Q: The target is the heme-degrading monooxygenase HmoA from Luteibacter.

Target sequence: MTTPSDPNDSPTPPTPAPGFAVIYRWRIHAGREADFVAAWSRITGLLKSERGSLGARLHRGQDGIWYSYAQWSTEAARAEAFSLGPVDEAAQAVMKDAIAESFPEIPLEPVVDLLIRA

Starting minibinder: QLNYSREQVEEAERIVERYLRKARREGLSREELIEVYIELMRVLPSGFGFDDLPPKILRELEELRRRAR

Co-folded model of the target and the binder:
Amino acid sequence: MTTPSDPNDSPTPPTPAPGFAVIYRWRIHAGREADFVAAWSRITGLLKSERGSLGARLHRGQDGIWYSYAQWSTEAARAEAFSLGPVDEAAQAVMKDAIAESFPEIPLEPVVDLLIRA
Amino acid sequence: QLNYSREQVEEAERIVERYLRKARREGLSREELIEVYIELMRVLPSGFGFDDLPPKILRELEELRRRAR
Repeated sequence: MTTPSDPNDSPTPPTPAPGFAVIYRWRIHAGREADFVAAWSRITGLLKSERGSLGARLHRGQDGIWYSYAQWSTEAARAEAFSLGPVDEAAQAVMKDAIAESFPEIPLEPVVDLLIRA
Repeated sequence: QLNYSREQVEEAERIVERYLRKARREGLSREELIEVYIELMRVLPSGFGFDDLPPKILRELEELRRRAR
């Protein structure tokens, strides 16, 4: 990296806008949090690089529940990604084994995005 | 390992078997397979796949994936 771009430059192609988002919620077995984070990260990275995910963020709630916010261009795009089977069978098995309880997902329609971009 | 209610499993079964009957009769498009996944993901808690469905339903879902064109 040499110098900051002029604010009017568009050096990268636009990322598709998210039209669908979802919150997943889990309790994780005590002592398995690092395994869960590693497996979640591996799976999410592959969904992003190979299956059209627009990214996700994982959070440890103060209530002891873990929350993942994930976004996609459409609900159909997410469904298609999952219809192809696991992106990594071993990572999926580790993630599943670390999960003590899985709650219903909370589907979301994105309305406004004012997040700071890294 | 056991995150589905009986009602959720029954609804998942109805979805999979409805599309399987159609798939066996006249085939299944990729768009229809996507519809199966939309319906299942709306019914079942997710974030890591559907591994906790009964083995029969998992085999039927796998058949749907193989038949999609």

A: All structures and binding effects discussed here are inferred by computation, not observed.

Q: What do L2S and L33F do to the starting binder?

A: This design comes out ahead in the prediction and becomes the parent, the base for further mutations. Binder position 2, in a loop, has no lasting target contact as leucine or serine. In helix 2, Leu33 rests against target Ser83, which Phe33 only grazes.

Elsewhere, binder Arg30 gains a salt bridge to target Glu80, while binder Ser46 settles against target Tyr24 and forms a backbone hydrogen bond to Trp26. Binder Tyr37 and Asp51 lose their packing with target Phe82 and Lys96, respectively. The benefit may be indirect, and neither mutation can be credited alone.

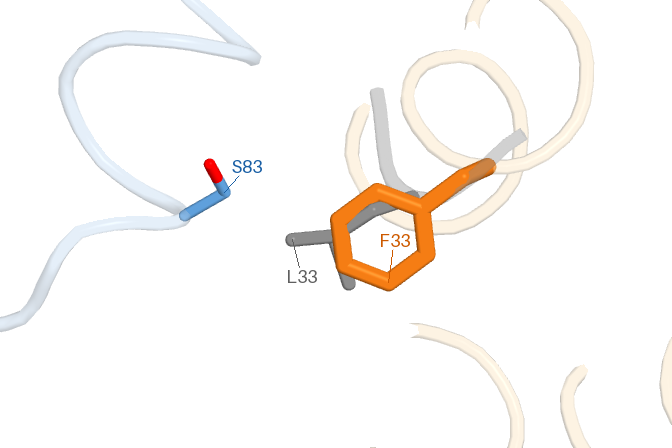
L33F beside target Ser83, with the old side chain in gray, the new one in orange and the target residue in blue. These views use one predicted model apiece and draw its polar contacts as dashes; the text counts only contacts that most of the models share.

Q: What about P45I with F48V, in the binder loop after helix 2?

A: The pair is expected to hurt badly. Pro45 lies against target Ser102, whereas Ile45 just brushes Ser102 and Phe103. Phe48 spans target Lys96, Ile99 and Ser102; the smaller Val48 keeps only Lys96 and adds a backbone hydrogen bond to Gln92. The binder shifts, and its Ser46 loses target Tyr24, Trp26 and Ser102, suggesting that the whole loop is unseated.

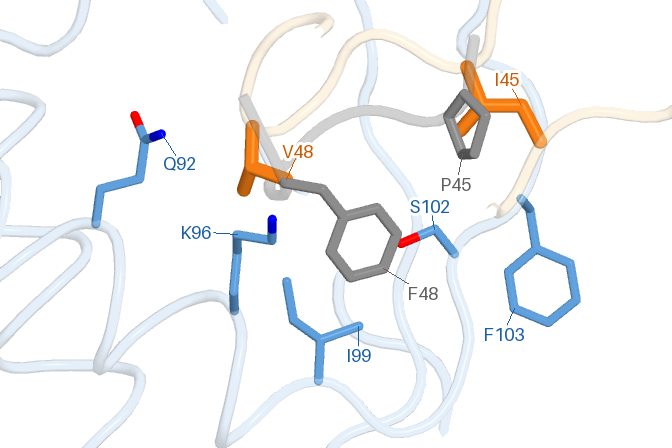
P45I and F48V with target Gln92, Lys96, Ile99, Ser102 and Phe103.

Q: How does R30H in helix 2 fare?

A: It comes out about level in the prediction, so the parent stays. Binder Arg30's salt bridge to target Glu80 becomes a hydrogen bond from His30. A polar partner may be enough there, or the contact may contribute little.

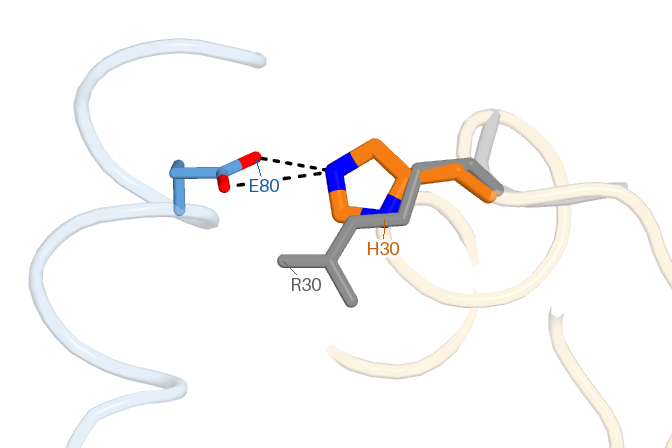
R30H next to target Glu80.

Q: And Y37A, further along that helix?

A: The prediction puts it far behind. Binder Tyr37 covers target Ala79 and Ser83, but alanine reaches only Ala79. Although some contacts appear elsewhere, binder Ser46 and Gly47 lose their backbone hydrogen bonds to target Trp26, Ser102 and Gln92. A broad ring probably suits the small target residues it faces and helps position the rest of the binder.

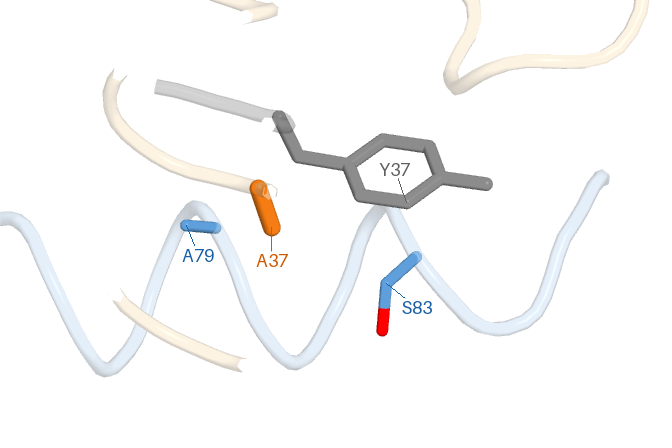
Y37A facing target Ala79 and Ser83.

Q: What happens with I34L and P45H together?

A: They are expected to hurt a great deal. In binder helix 2, Leu34 keeps isoleucine's contact with target Glu80 but trades Ala76 for Ala79. In the loop, His45 extends beyond target Ser102 to Phe103 and Pro104. Binder Asp51 gains a salt bridge to target Lys96, yet binder Ser46 loses target Tyr24 and Trp26. The added contacts apparently cannot compensate, though the blame can't be divided between the mutations.

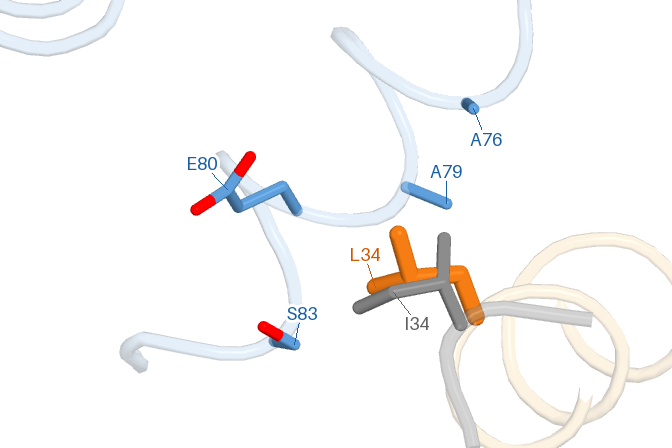
I34L among target Ala76, Ala79, Glu80 and Ser83.

Q: What does the loop mutation D52L do?

A: It comes out behind in the prediction. Binder Asp52 forms a salt bridge with target Lys96; leucine still touches that lysine but offers no opposite charge, a likely cause of the setback. Binder Gly47 and Phe48 also lose their links to target Gln92 and Ile99, respectively.

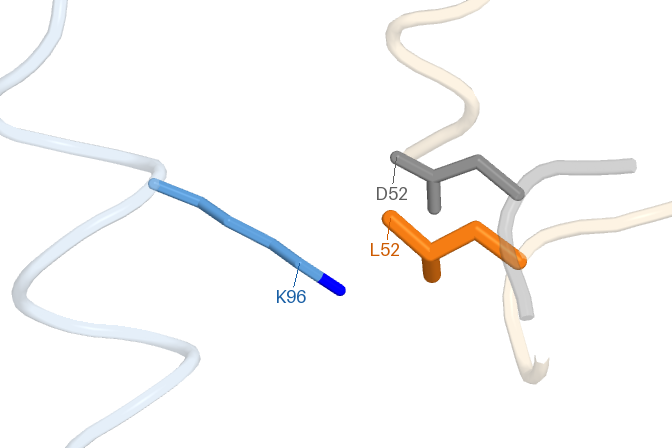
D52L beside target Lys96.

Q: Suppose helix 2 carries Y37R and I38V?

A: That design falls far behind the parent in the prediction. Arg37 retains target Ser83 but not Ala79, and Val38 retains target Glu75 while giving up isoleucine's contacts with Ala76 and Ala79. Binder Ser46, Gly47 and Arg65 each lose a hydrogen bond too. Together, a charged side chain and a shorter one plausibly provide poorer nonpolar cover for the target's alanines.

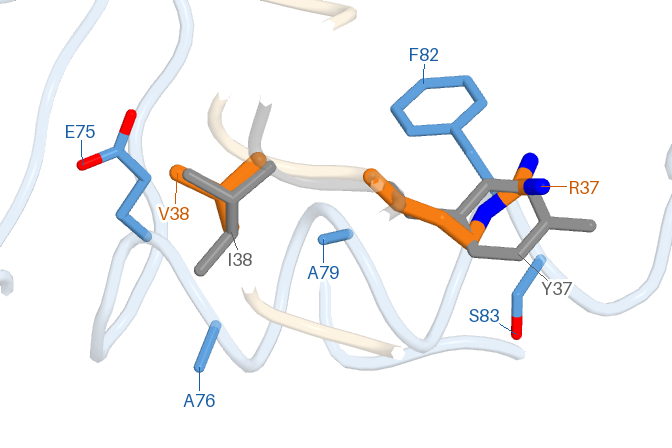
Y37R and I38V with target Glu75, Ala76, Ala79, Phe82 and Ser83.

Q: What is the effect of G47S in the loop?

A: It is expected to hurt. Binder Gly47 makes a backbone hydrogen bond to target Gln92, whereas Ser47 bonds to target Trp26 and Ser102. Neighboring binder Ser46 loses its own bonds to those two residues, along with its contact with target Tyr24. The new serine seems to compete for partners the loop already has.

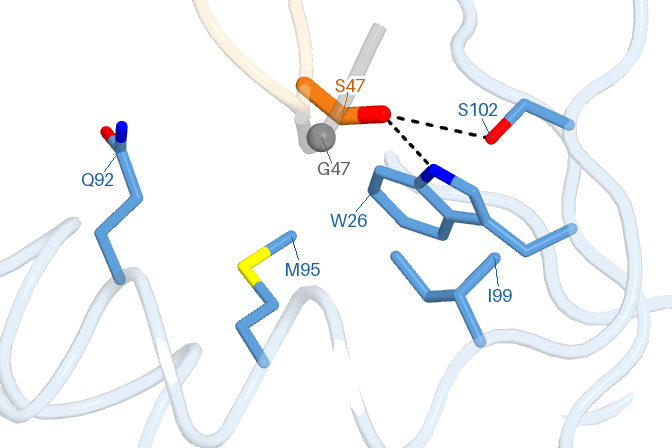
G47S with target Trp26, Gln92, Met95, Ile99 and Ser102.

Q: How about Y37F in the helix with G47A in the loop?

A: This combination is expected to hurt severely. Binder Phe37 meets target Ala79 and Ser83 just as tyrosine does. Ala47, however, loses glycine's backbone hydrogen bond to target Gln92 and finds no lasting replacement, while binder Pro45 slips off target Ser102 and binder Ser46 off target Tyr24 and Trp26. This points toward G47A, since glycine allows backbone shapes that other residues resist, but the pair doesn't isolate it.

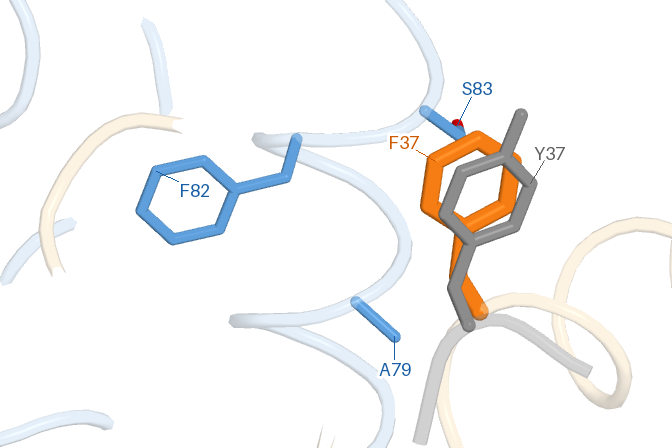
Y37F facing target Ala79, Phe82 and Ser83.

Q: And two tyrosines in the loop, P45Y and S46Y?

A: The design lands far behind in the prediction. Binder Tyr45 leans on target Pro104 instead of proline's partner, Ser102. Tyr46 only skims target Ser102 and Glu105, giving up serine's contact with Tyr24 and backbone hydrogen bonds to Trp26 and Ser102. Binder Gly47 also lets go of target Gln92. The loop appears displaced, which could stem from either mutation or both.

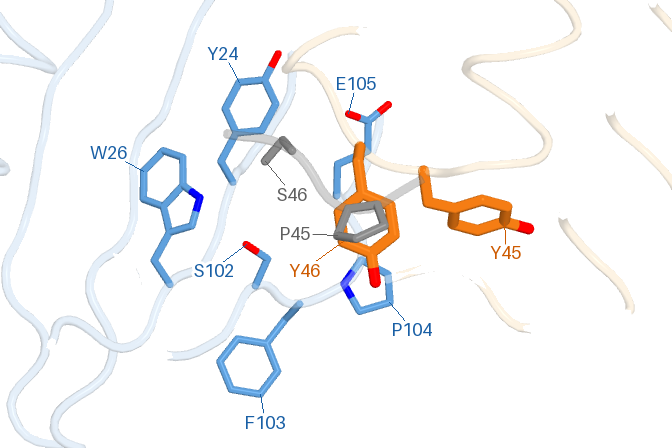
P45Y and S46Y with target Tyr24, Trp26, Ser102, Phe103, Pro104 and Glu105.

Q: Where does I34A with D52N end up?

A: Far behind the parent, according to the prediction. Binder Ile34 sits against target Ala76 and Glu80, while Ala34 scarcely reaches Ala76 and Ala79. Neutral Asn52 replaces aspartate's salt bridge to target Lys96 with a faint touch, and binder Arg30's bridge to target Glu80 also goes. Reduced packing and lost charge pairing may both contribute.

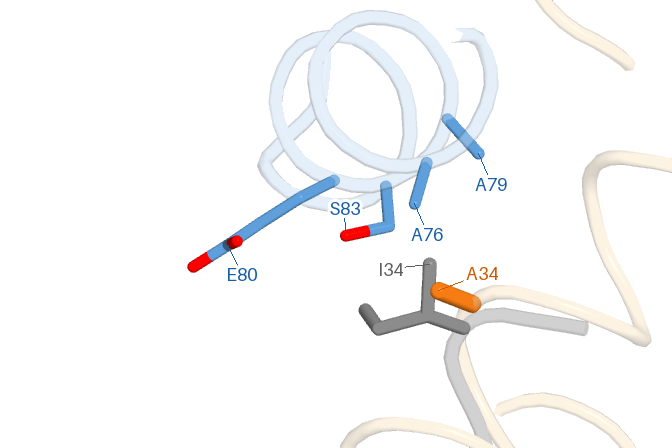
I34A among target Ala76, Ala79, Glu80 and Ser83.

Q: What does P45A do by itself?

A: It is expected to hurt greatly. Binder Pro45 rests on target Ser102, but with alanine the binder cannot be placed reliably, so its contacts can't explain the result. Proline restricts the backbone and may hold the loop in a shape that fits the target.

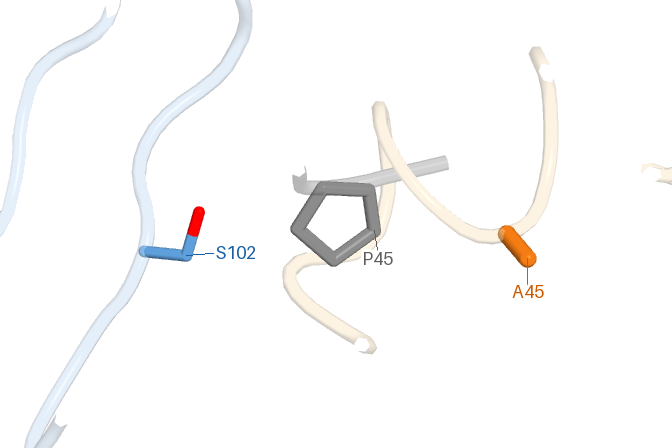
P45A near target Ser102, with the variant overlaid on the parent's pose.

Q: What about R65H, in helix 3?

A: The prediction leaves it far behind. Binder Arg65 hydrogen-bonds to the backbone of target Ser83, whereas His65 has no persistent target contact. Binder Gly47 loses its bond to target Gln92 as well. Histidine is probably too short for the gap that arginine spans.

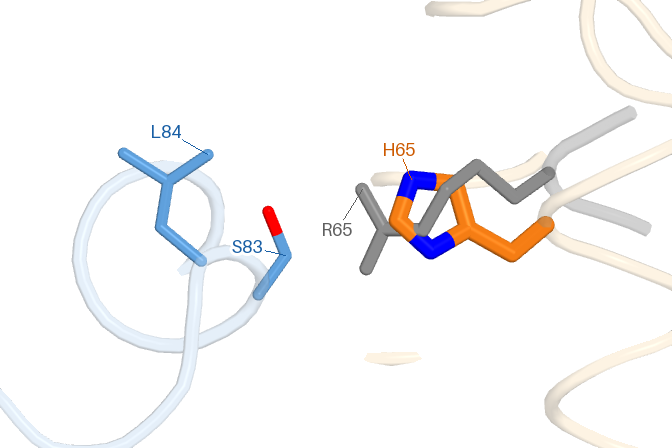
R65H with target Ser83 and Leu84.

Q: How does S46Y fare by itself?

A: It comes out far ahead in the prediction, and the design becomes the new parent. Binder Tyr46 keeps serine's backbone hydrogen bonds to target Trp26 and Ser102, and its packing extends from Tyr24 alone to Trp26, Phe82 and Met95 too. The ring appears to fill an aromatic, largely nonpolar pocket that serine is too small to occupy. This suggests that the earlier double tyrosine design suffers from the replacement of Pro45.

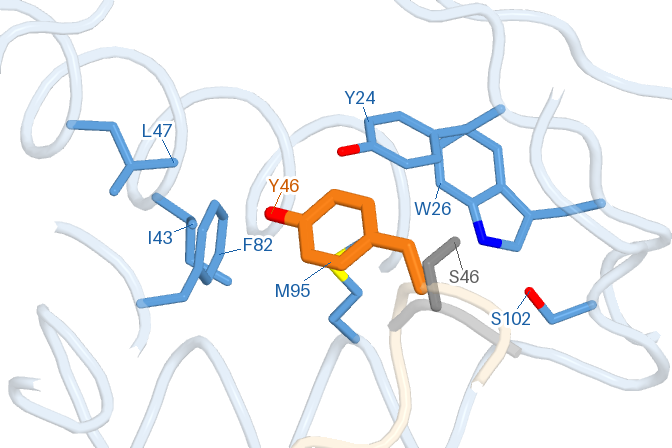
S46Y among target Tyr24, Trp26, Ile43, Leu47, Phe82, Met95 and Ser102.

Q: On that parent, what does the loop mutation F48I do?

A: It is expected to hurt. Of binder Phe48's target partners, Lys96, Ile99 and Ser102, isoleucine retains only Lys96. Binder Tyr46 also loses its backbone bond to target Ser102, and binder Phe50 leaves target Phe82. A compact, branched side chain seems unable to cover the same surface as the ring.

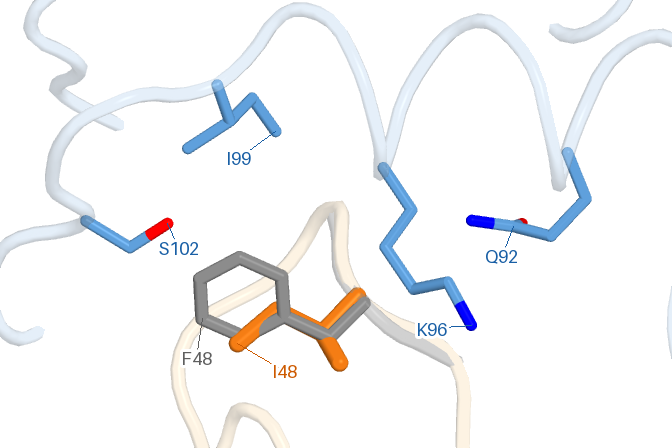
F48I with target Gln92, Lys96, Ile99 and Ser102.

Q: And I34T with I38E, in helix 2?

A: Together they fall far behind in the prediction. Binder Thr34 keeps target Ala76 and Glu80 and adds Ala79. Binder Glu38 still meets target Glu75 and Ala79, but loses Ala76 and puts a negative charge beside Glu75. Repulsion is a likely cause, although a cost from the more polar threonine can't be excluded.

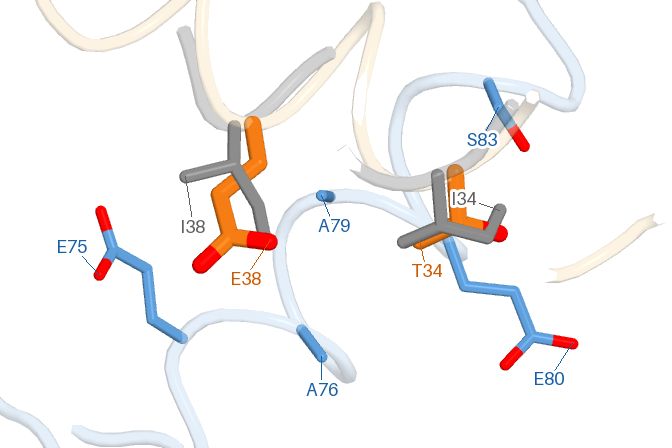
I34T and I38E with target Glu75, Ala76, Ala79, Glu80 and Ser83.

Q: What happens with G47D?

A: This mutation is expected to hurt badly. Binder Gly47's backbone bond to target Gln92 gives way to a glancing contact between Asp47 and target Lys96. Binder Tyr46 loses both backbone hydrogen bonds, and binder Phe48 trades target Lys96 for Phe82 and Gln92. As with serine and alanine, a side chain here seems to disturb the loop's fit.

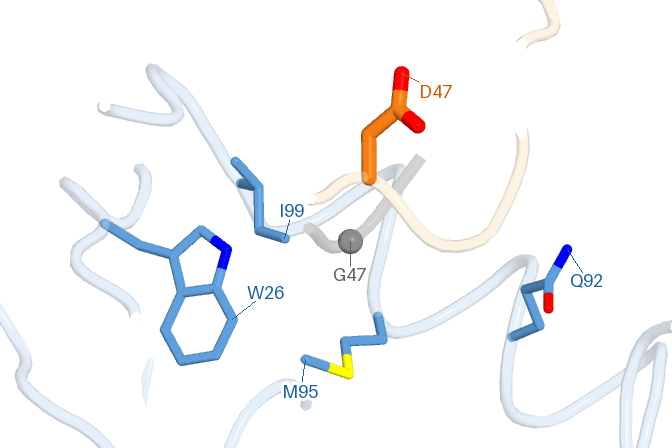
G47D with target Trp26, Gln92, Met95 and Ile99.

Q: How about F48L?

A: The prediction places it far behind the parent. Where binder Phe48 lies against target Lys96, Ile99 and Ser102, leucine merely brushes Gln92, Lys96 and Ile99. Binder Phe50 again loses target Phe82. Nonpolar character alone appears insufficient without the ring's size and flat shape.

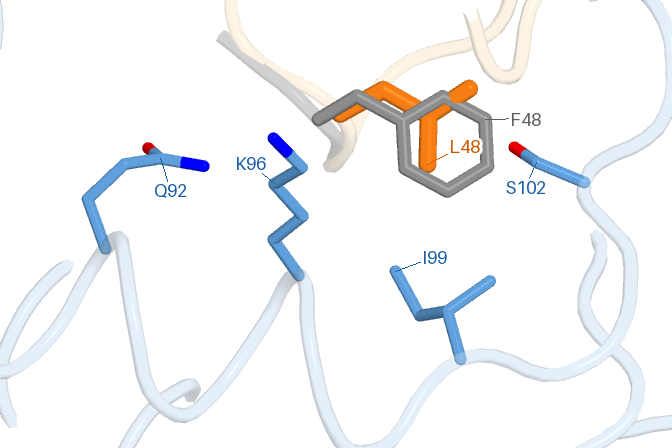
F48L with target Gln92, Lys96, Ile99 and Ser102.

Q: Which design is best overall?

A: The one carrying L2S, L33F and S46Y. It comes out far ahead of the starting binder in the prediction, with a confidently modelled interface.

Final sequence: QSNYSREQVEEAERIVERYLRKARREGLSREEFIEVYIELMRVLPYGFGFDDLPPKILRELEELRRRAR

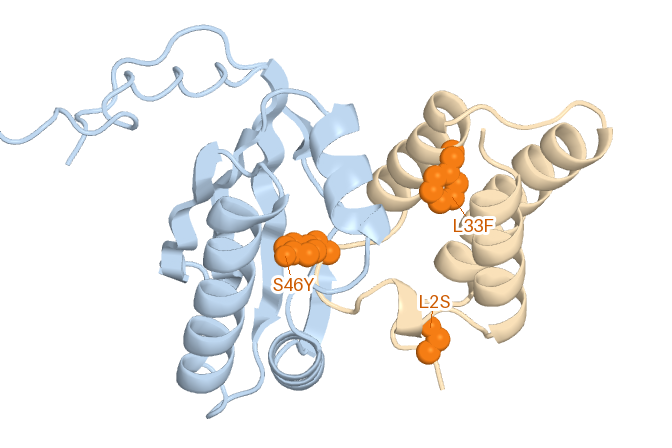
The final complex, with the target in pale blue, the binder in pale orange and the side chains changed from the start as orange spheres.

Q: What does this target want from a binder?

A: The predictions favor a loop that sets a tyrosine at binder position 46 among target Tyr24, Trp26, Phe82 and Met95, with backbone hydrogen bonds to Trp26 and Ser102. Around it, they favor rigid Pro45, no side chain at 47, and the ring of Phe48 across target Lys96, Ile99 and Ser102. A negative charge at binder position 52 suits target Lys96.

On helix 2, they favor nonpolar Ile34 and Ile38 and aromatic Tyr37 over the target surface around Ala76, Ala79 and Ser83. Helix 3 supplies a long hydrogen bond donor, Arg65, to the backbone of target Ser83. Binder Met41 and Phe50 also meet target Phe82, and binder Arg42 pairs with target Glu75, though no mutation tests those three.

The predictions argue against replacing the loop's proline or glycine, shrinking the rings at 37 or 48, shortening Arg65, removing the charge at 52 and, probably, placing an acid beside target Glu75. New contacts are not expected to help when they cost the loop its backbone hydrogen bonds.